The target was the phosphonate C-P lyase system protein PhnG from Streptomyces.

Target sequence: MVTLTRERRCELLAAAEHEEIVPLAERLVAEGAVPGPTVVRPPETGMVVLQVREPVEESRFHLGEVLVTECAVEVAGVSGWSMREGDDRVAALAGALLDAVAAAGLPGTAEIDELCARVERRAAERDAAEWDAIRTTTVTFEELT

Starting binder sequence: MLKYYRVIIFLDDDDDDDDDDDYAIAYFVVPSEYAEQLKGALRAIFGGNFEVEEVESEEEALRR

The two are predicted to dock like this:
Amino acid sequence: MVTLTRERRCELLAAAEHEEIVPLAERLVAEGAVPGPTVVRPPETGMVVLQVREPVEESRFHLGEVLVTECAVEVAGVSGWSMREGDDRVAALAGALLDAVAAAGLPGTAEIDELCARVERRAAERDAAEWDAIRTTTVTFEELT
Amino acid sequence: MLKYYRVIIFLDDDDDDDDDDDYAIAYFVVPSEYAEQLKGALRAIFGGNFEVEEVESEEEALRR
Repeated sequence: MVTLTRERRCELLAAAEHEEIVPLAERLVAEGAVPGPTVVRPPETGMVVLQVREPVEESRFHLGEVLVTECAVEVAGVSGWSMREGDDRVAALAGALLDAVAAAGLPGTAEIDELCARVERRAAERDAAEWDAIRTTTVTFEELT
Repeated sequence: MLKYYRVIIFLDDDDDDDDDDDYAIAYFVVPSEYAEQLKGALRAIFGGNFEVEEVESEEEALRR
């Protein structure tokens, strides 16, 4: 079985849909596969401010804000942490729990890896579909090179 | 221990070879033990066109 790095796994967990990450976490909890969970920092939604540098004068101006939700837990003494775009507190909690389970090498790790593989395949399929649409379209935006 | 991260998000697909870099900057302060998870989440949110730079102080993290 191919082992994901923690960084890559967390990337895929952060990209997972609510409808796939939350049910997995709930099932693992119900099965007793998440031993001794502790919520270290409850899910909290915050805002990340993005600024754009103007090259000539090096001034900055507000580009926008991105909502993120983060959560920190411990499972069997192993830390888990997640951050994802949006205000979905339950998905952030699920992500943190799954991060801890996989980092601890617990039995649920295989199912977490399977979820990550599905997320990765879905992203690859989306990219391929977009590429095919671009190939059939004559419209281009070529003033940026 | 809390660590300060400056995240530089590149807004085009070109390498820096073109000399006209458009980028956005965001700042994060997290416990150092979450560094790998932070990098993963940032890739999911902002894509692969970013750099994460650890800085030594809050003042440096806020510097333009």

All structures and changes in binding described here were computed, and none was measured.

## Variant 1: F28D, E36G, Q37Y

With F28D, E36G and Q37Y in place, the binder was predicted to fall far short of the reference, which was the starting design. No reliable bound arrangement emerged. In the reference, the binder's Phe28 lay against target Val48 and Met83, while its helical Gln37 nestled among target Arg6, Cys10, Trp81 and Asp99, hydrogen-bonding to the last. Binder Glu36 only grazed the target. Placing a charge on a hydrophobic patch, crowding the Gln37 site or loosening the helix with glycine could each have done harm.

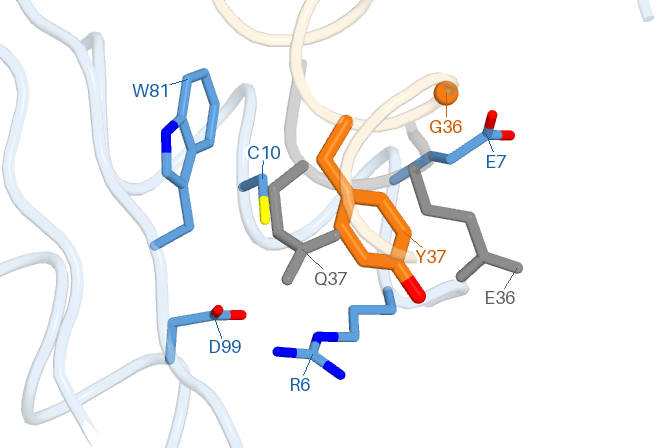
Q37Y and E36G near target Arg6, Glu7, Cys10, Trp81 and Asp99, with old side chains in gray, new ones in orange and target residues in blue. Dashes in these pictures mark polar contacts in a single prediction; some don't hold up in repeat predictions, and the text doesn't count them.

## Variant 2: Y27F

In the Y27F variant, the binder's predicted hold on the target was essentially unchanged. Tyr27, on the binder's second strand, had hydrogen-bonded to target Arg60, whereas phenylalanine, lacking the hydroxyl, made no lasting contact. The bond apparently contributed little, and the starting design remained the reference.

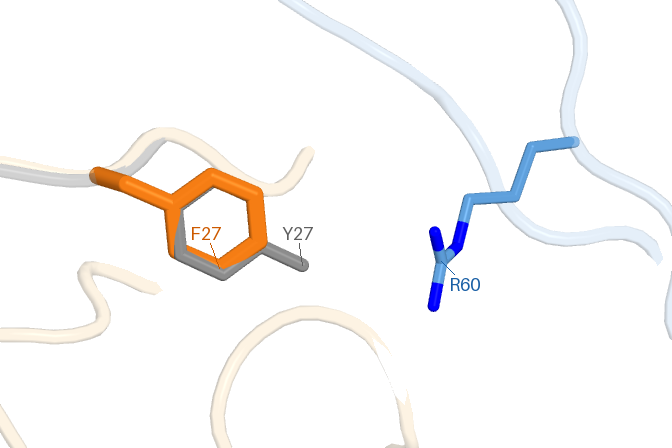
Y27F beside target Arg60.

## Variant 3: F28I, Y34F, R63M

The variant carrying F28I, Y34F and R63M was modelled to associate about as readily as the reference and was not kept. The binder's Ile28 still reached target Met83 but no longer Val48. Its loop residue Phe34 retained tyrosine's contacts with target Ala72 and Trp81 and added Ser79, while Met63 gave up a faint contact with target Arg60. Position 28 thus seemed to tolerate a smaller hydrophobic residue, although gains and losses may have cancelled.

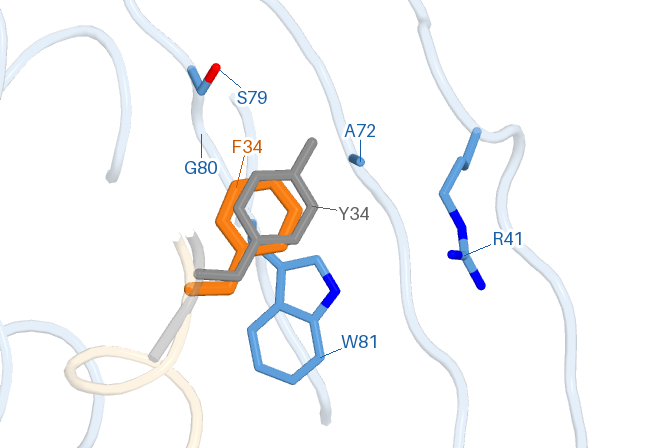
Y34F among target Arg41, Ala72, Ser79, Gly80 and Trp81.

## Variant 4: E36T

E36T basically left predicted binding where it was. In the binder's first helix, Glu36 had only brushed target Arg6 and Glu7, and threonine sat more snugly against both. Neither the closer fit nor the loss of charge brought a clear benefit, so the reference stood.

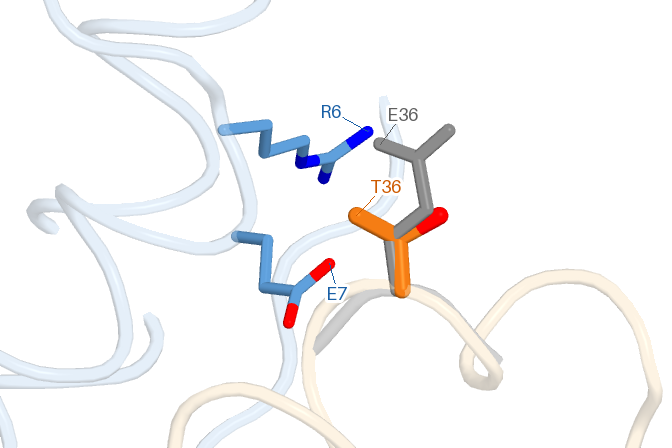
E36T next to target Arg6 and Glu7.

## Variant 5: L38M, K39F, R64M

Relative to the reference, L38M, K39F and R64M did not appreciably alter the predicted association, and they were dropped. Binder Met38 rested on target Trp81 as leucine had, and Phe39 took over lysine's contact with target Glu7. At the binder's C-terminus, Met64 lost the backbone hydrogen bond to target Arg60. Binder Ile45 also reached target Met83. A flexible hydrophobic residue evidently fitted at 38, and a positive charge at 39 appeared dispensable.

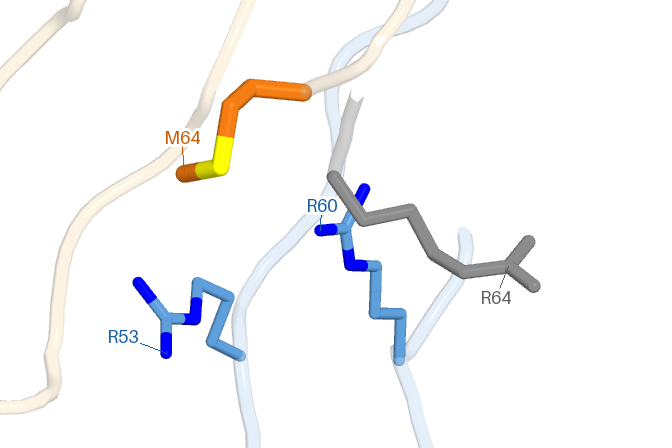
R64M near target Arg53 and Arg60, with the old binder laid onto the new pose.

## Variant 6: L11R, A26V, R64Q

One would expect the variant with L11R, A26V and R64Q to bind about as tightly as the reference, which was retained. The binder's Val26 settled against target Val48, where alanine had only skimmed the strand, and its Ala24 gained contact with target Leu50. Binder Arg11 made no lasting contact, and Gln64 lost the backbone bond to target Arg60. Together with the previous variant, this suggested that the terminal bond mattered little.

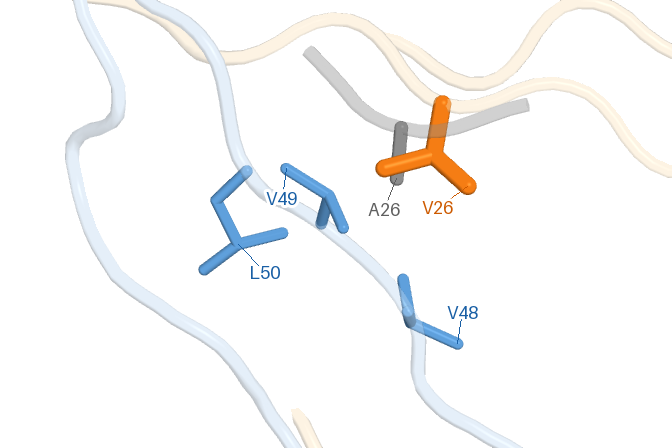
A26V alongside target Val48, Val49 and Leu50.

## Variant 7: E36H, L38W, A44F

With E36H, L38W and A44F in its first helix, the binder was predicted to perform far worse than the reference, and no dependable complex was obtained. The binder's Ala44 had fitted against target Glu11 and Ala14, and its Leu38 against target Trp81. Large rings at either site might have held the helix off the target, while position 36 had been peripheral. The individual effects could not be separated, and the reference stood.

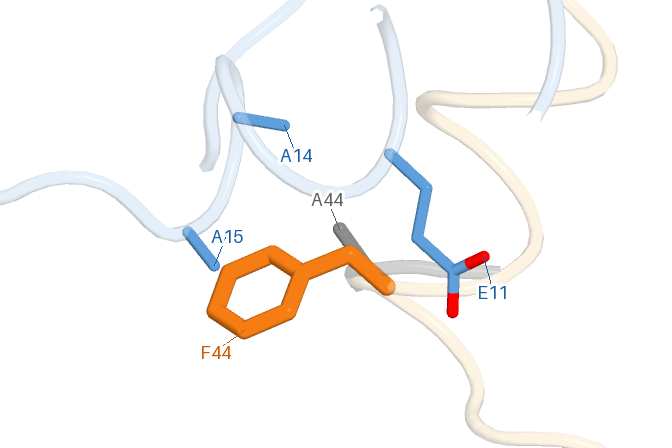
A44F facing target Glu11, Ala14 and Ala15.

## Variant 8: A41K

In the A41K variant, the computed hold on the target was far weaker, and the substitution was discarded. Ala41, in the binder's first helix, had sat directly against target Met83. With lysine there, no convincing bound structure was found. The site probably had neither room for a long side chain nor a way to accommodate its charge.

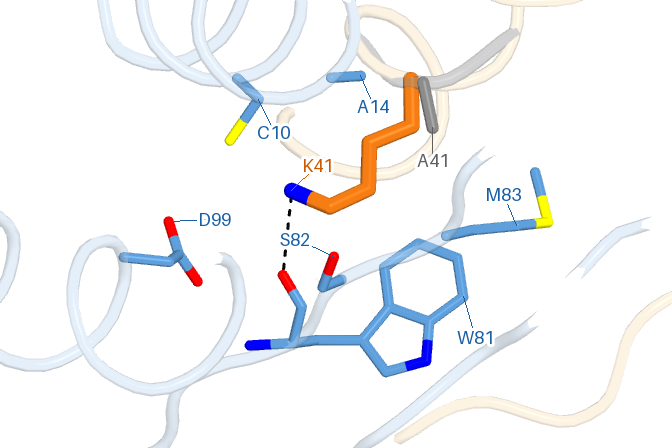
A41K amid target Cys10, Ala14, Trp81, Ser82, Met83 and Asp99.

## Variant 9: L38F, K39R, L62Y

The variant carrying L38F, K39R and L62Y was modelled to associate more readily than the reference. The binder's Phe38 spanned target Trp81 and Met83, where leucine had reached only Trp81, and its Arg39 added a salt bridge to the existing contact with target Glu7. Tyr62, in the binder's second helix, made no persistent contact, like the leucine before it. Binder Ile45 and Phe46 lost contact with target Arg84 and Leu50, respectively.

Fuller coverage of the hydrophobic patch and better charge pairing were both plausible causes, though no substitution was tested alone. All three were carried forward as the new reference.

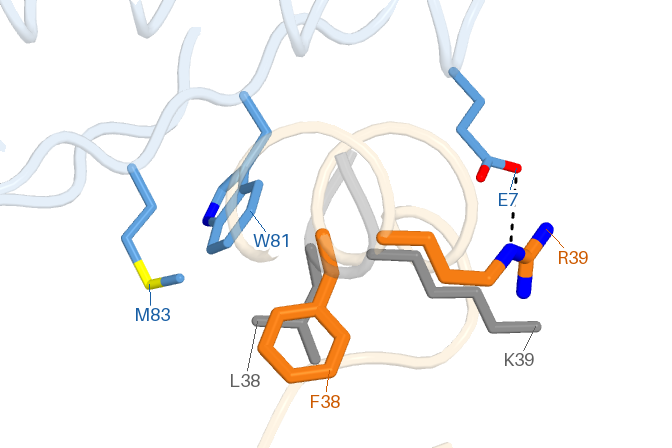
L38F and K39R with target Glu7, Trp81 and Met83.

## Variant 10: V30I, F38W, I45K

Together, V30I, F38W and I45K pushed predicted binding sharply downward, leaving no trustworthy bound arrangement, and none was kept. In the reference, binder Val30 touched target Trp81, Phe38 covered Trp81 and Met83, and Ile45 lay against Met83 and Glu85. The variant added bulk and a charge around this largely hydrophobic patch. Tryptophan at 38 had now appeared in two heavy losses, consistent with it being too large, but both times with other suspect substitutions.

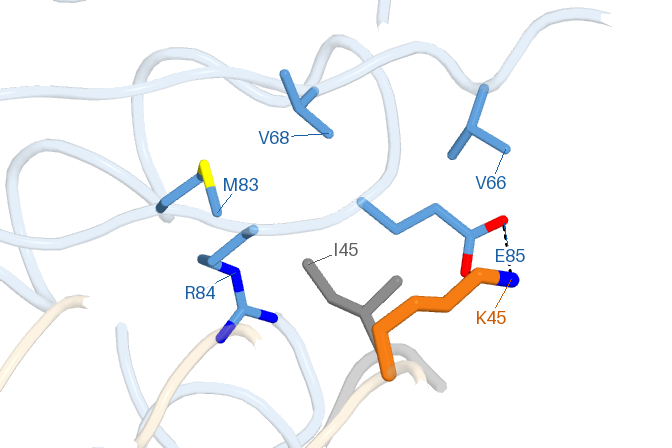
I45K near target Val66, Val68, Met83, Arg84 and Glu85.

## Variant 11: I25H, Y34I, R43Q

Relative to the reference, I25H, Y34I and R43Q greatly weakened the predicted association and were set aside. Binder His25 preserved the backbone pairing with target Gln51. Ile34, however, kept target Trp81 but lost Ala72, and Gln43 could not form arginine's salt bridges to target Glu7 and Glu11. Elsewhere, binder Gln37 lost its hydrogen bond to target Asp99, and Val30 left Trp81. The loss may have reflected a general loosening around the first helix.

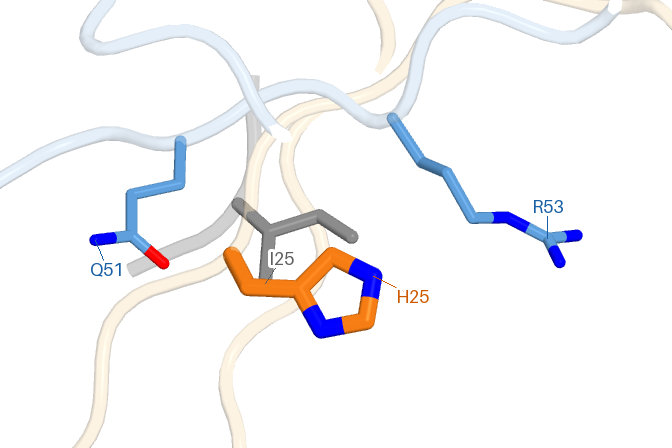
I25H beside target Gln51 and Arg53.

## Variant 12: G40Y

One would expect the G40Y variant to bind far more weakly than the reference, which stayed in place. Gly40, in the binder's first helix, had lain just within reach of target Glu7, Cys10 and Glu11. Tyrosine pressed against both glutamates, but binder Val30, Gln37 and Arg39 lost their packing with target Trp81, Asp99 and Glu7, respectively. Binder Arg43 also came close to the like charge of target Arg8. The ring probably acted as a wedge, shifting a helix that glycine had allowed to sit close.

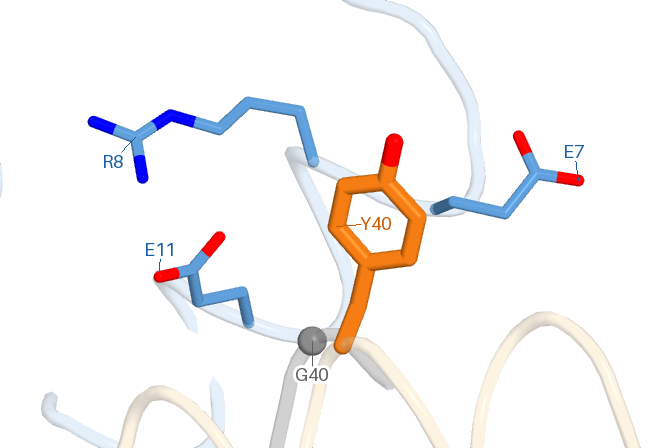
G40Y against target Glu7, Arg8 and Glu11.

## Variant 13: Y27A

With Y27A in place, the binder was predicted to outperform the reference. By this stage its Tyr27 only grazed target Val48 and Gln51, and alanine merely brushed Val48. The notable change was at binder Tyr62, which now lay against target Gln51 and hydrogen-bonded to the backbone of Val49. Removing the ring at 27 apparently made room for Tyr62 to reach the target strand. This fitted the neutral Y27F result, where the ring remained and position 62 was still leucine. The variant became the reference.

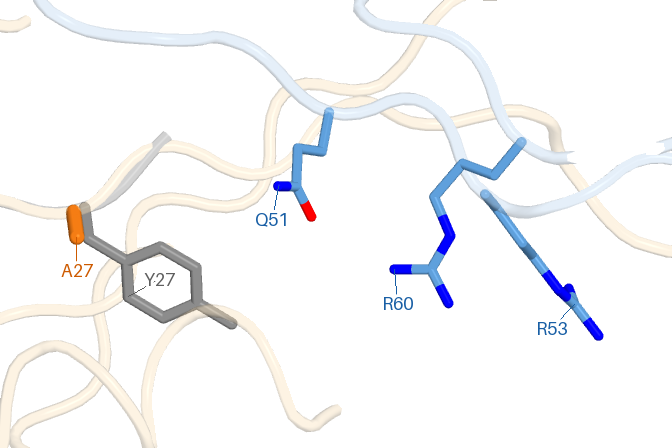
Y27A near target Gln51, Arg53 and Arg60.

## Variant 14: Y34F, R43Y, Y62W

In the variant with Y34F, R43Y and Y62W, the predicted hold on the target was weaker, so the reference was retained. Binder Phe34 again added target Ser79, while Tyr43 stayed against target Glu11 without the salt bridge. Binder Trp62 lay on target Val49 and Gln51 and bonded through its backbone to Arg53 and Arg60, but lacked tyrosine's hydrogen bond to Val49. The added contacts seemingly did not compensate for the lost polar interactions at 43 and 62.

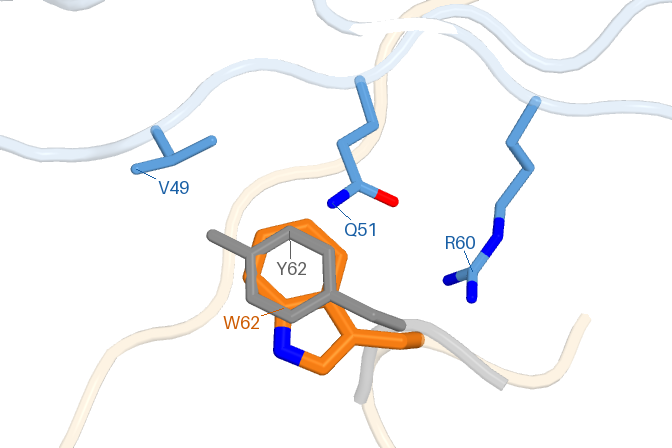
Y62W with target Val49, Gln51 and Arg60.

## Variant 15: Y34F

The Y34F variant was modelled to associate as readily as the reference and was not adopted. Phenylalanine in this binder loop kept target Ala72 and Trp81 and added Ser79, suggesting that the hydroxyl was unnecessary. This pointed to R43Y, Y62W or both as the source of the preceding loss.

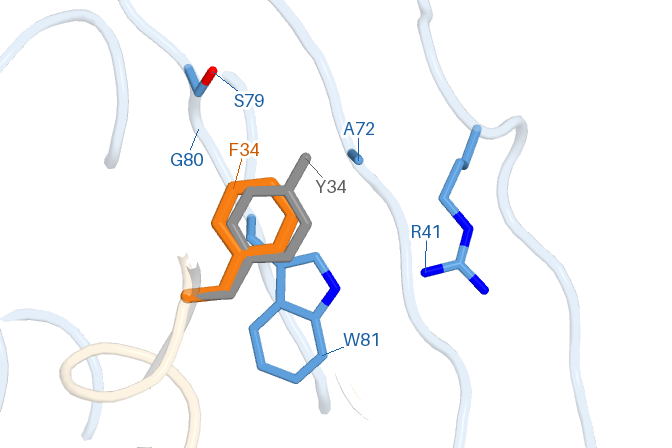
Y34F alone, among target Arg41, Ala72, Ser79, Gly80 and Trp81.

## Variant 16: L2E, D18K, Y34F

Combining L2E, D18K and Y34F basically moved predicted binding nowhere, and the reference stood. Glu2, on the binder's first strand, formed a salt bridge with target Arg41, where leucine had made no regular contact, and binder Pro31 also met that arginine. Binder Lys18 stayed clear of the target, and Phe34 behaved as before. The new salt bridge may have been too exposed to solvent to add much.

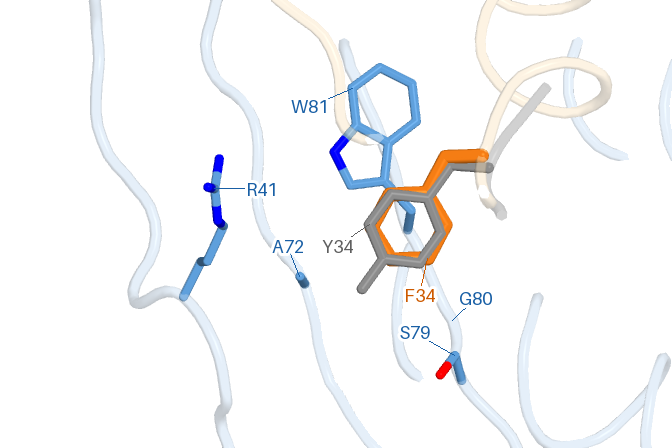
Y34F in the triple variant, near target Arg41, Ala72, Ser79, Gly80 and Trp81.

## Variant 17: L2E, Y34F, E36D

Relative to the reference, L2E, Y34F and E36D left the predicted association about the same and were not carried forward. Binder Glu2 and Phe34 repeated their earlier contacts. Asp36 gave up glutamate's contact with target Arg6 and sat near the negatively charged Glu7, while binder Phe46 reached target Val66. Any repulsion appeared mild or offset, in keeping with a tolerant position at the rim of the interface.

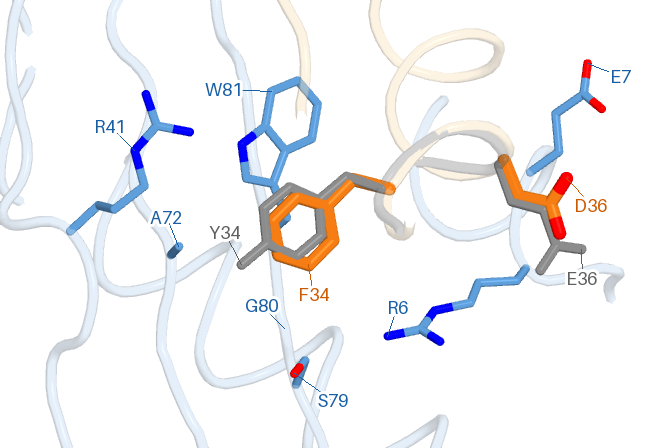
Y34F and E36D with target Arg6, Glu7, Arg41, Ala72, Ser79, Gly80 and Trp81.

## Variant 18: I25M, A26Y, Y62Q

One would expect the variant with I25M, A26Y and Y62Q to bind much more weakly than the reference, and it was not kept. Binder Tyr26 made extensive contact along target Val48 to Leu50, including hydrogen bonds to the backbone. Yet Met25 lost the backbone pairing with target Gln51, Gln62 lost tyrosine's grip on Val49 and Gln51, and binder Val30 left target Trp81. A bulky residue at 26 may have pried the strands apart, although the other substitutions could have contributed as much.

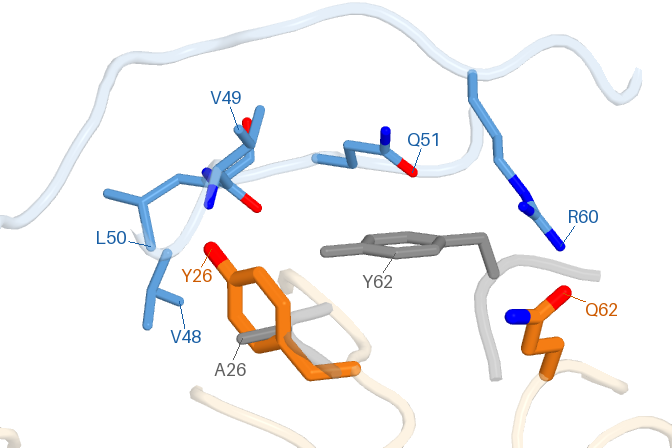
A26Y and Y62Q along target Val48, Val49, Leu50, Gln51 and Arg60.

## Variant 19: L2E

With L2E alone in place, the binder was predicted to match the reference, and the substitution was not adopted. Binder Glu2 again paired with target Arg41, showing that this salt bridge formed reproducibly without a discernible computed benefit.

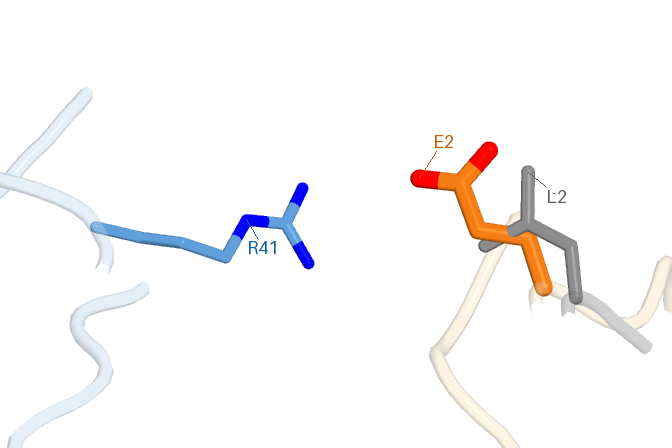
L2E beside target Arg41.

## The best design and what the target favors

The best design was variant 13, carrying Y27A, L38F, K39R and L62Y. Its interface was modelled with confidence, and it was predicted to bind far better than the starting design.

Final binder sequence: MLKYYRVIIFLDDDDDDDDDDDYAIAAFVVPSEYAEQFRGALRAIFGGNFEVEEVESEEEAYRR

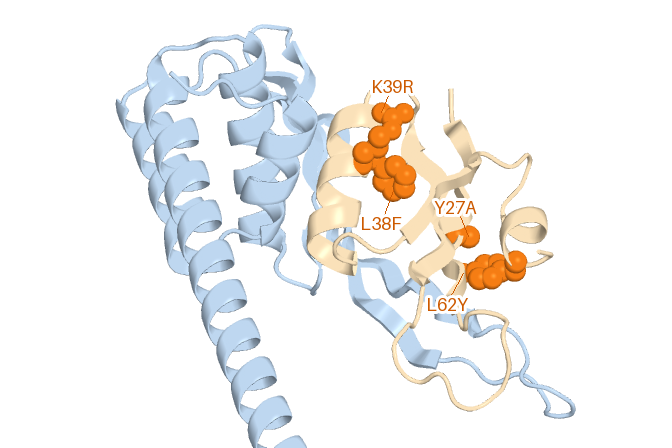
The whole final complex, with the target in pale blue, the binder in pale orange and side chains that differ from the start as orange spheres.

The predictions favored hydrophobic coverage of target Trp81 and Met83, supplied by the binder's Phe28, Val30, Phe38 and Ile45, with tyrosine or phenylalanine at 34. They also favored a first helix that sat close to the target. Binder Gly40 and Ala41 had the clearest evidence, since tyrosine at 40 and lysine at 41 each caused a large predicted loss alone. A small residue at 44, Gln37 bonded to target Asp99, and Arg43 paired with target Glu11 also looked worth preserving, though they were changed only in combinations. Binder Arg39 stayed against target Glu7, but its salt bridge did not persist in the final model.

Along the target's strand, the models favored backbone pairing from binder Tyr23 and Ile25 to target Arg53 and Gln51, with a small residue at 27 and tyrosine at 62 reaching target Val49. Substitutions at binder positions 2, 18, 63 and 64, and threonine or aspartate at 36, made little predicted difference. The predictions argued against bulk at 40 and 41 and, less directly, against large rings at 26 and 44, tryptophan at 38, and charges at 28 or 45. New contacts appeared to help little when they displaced those already holding the helix and strand in place.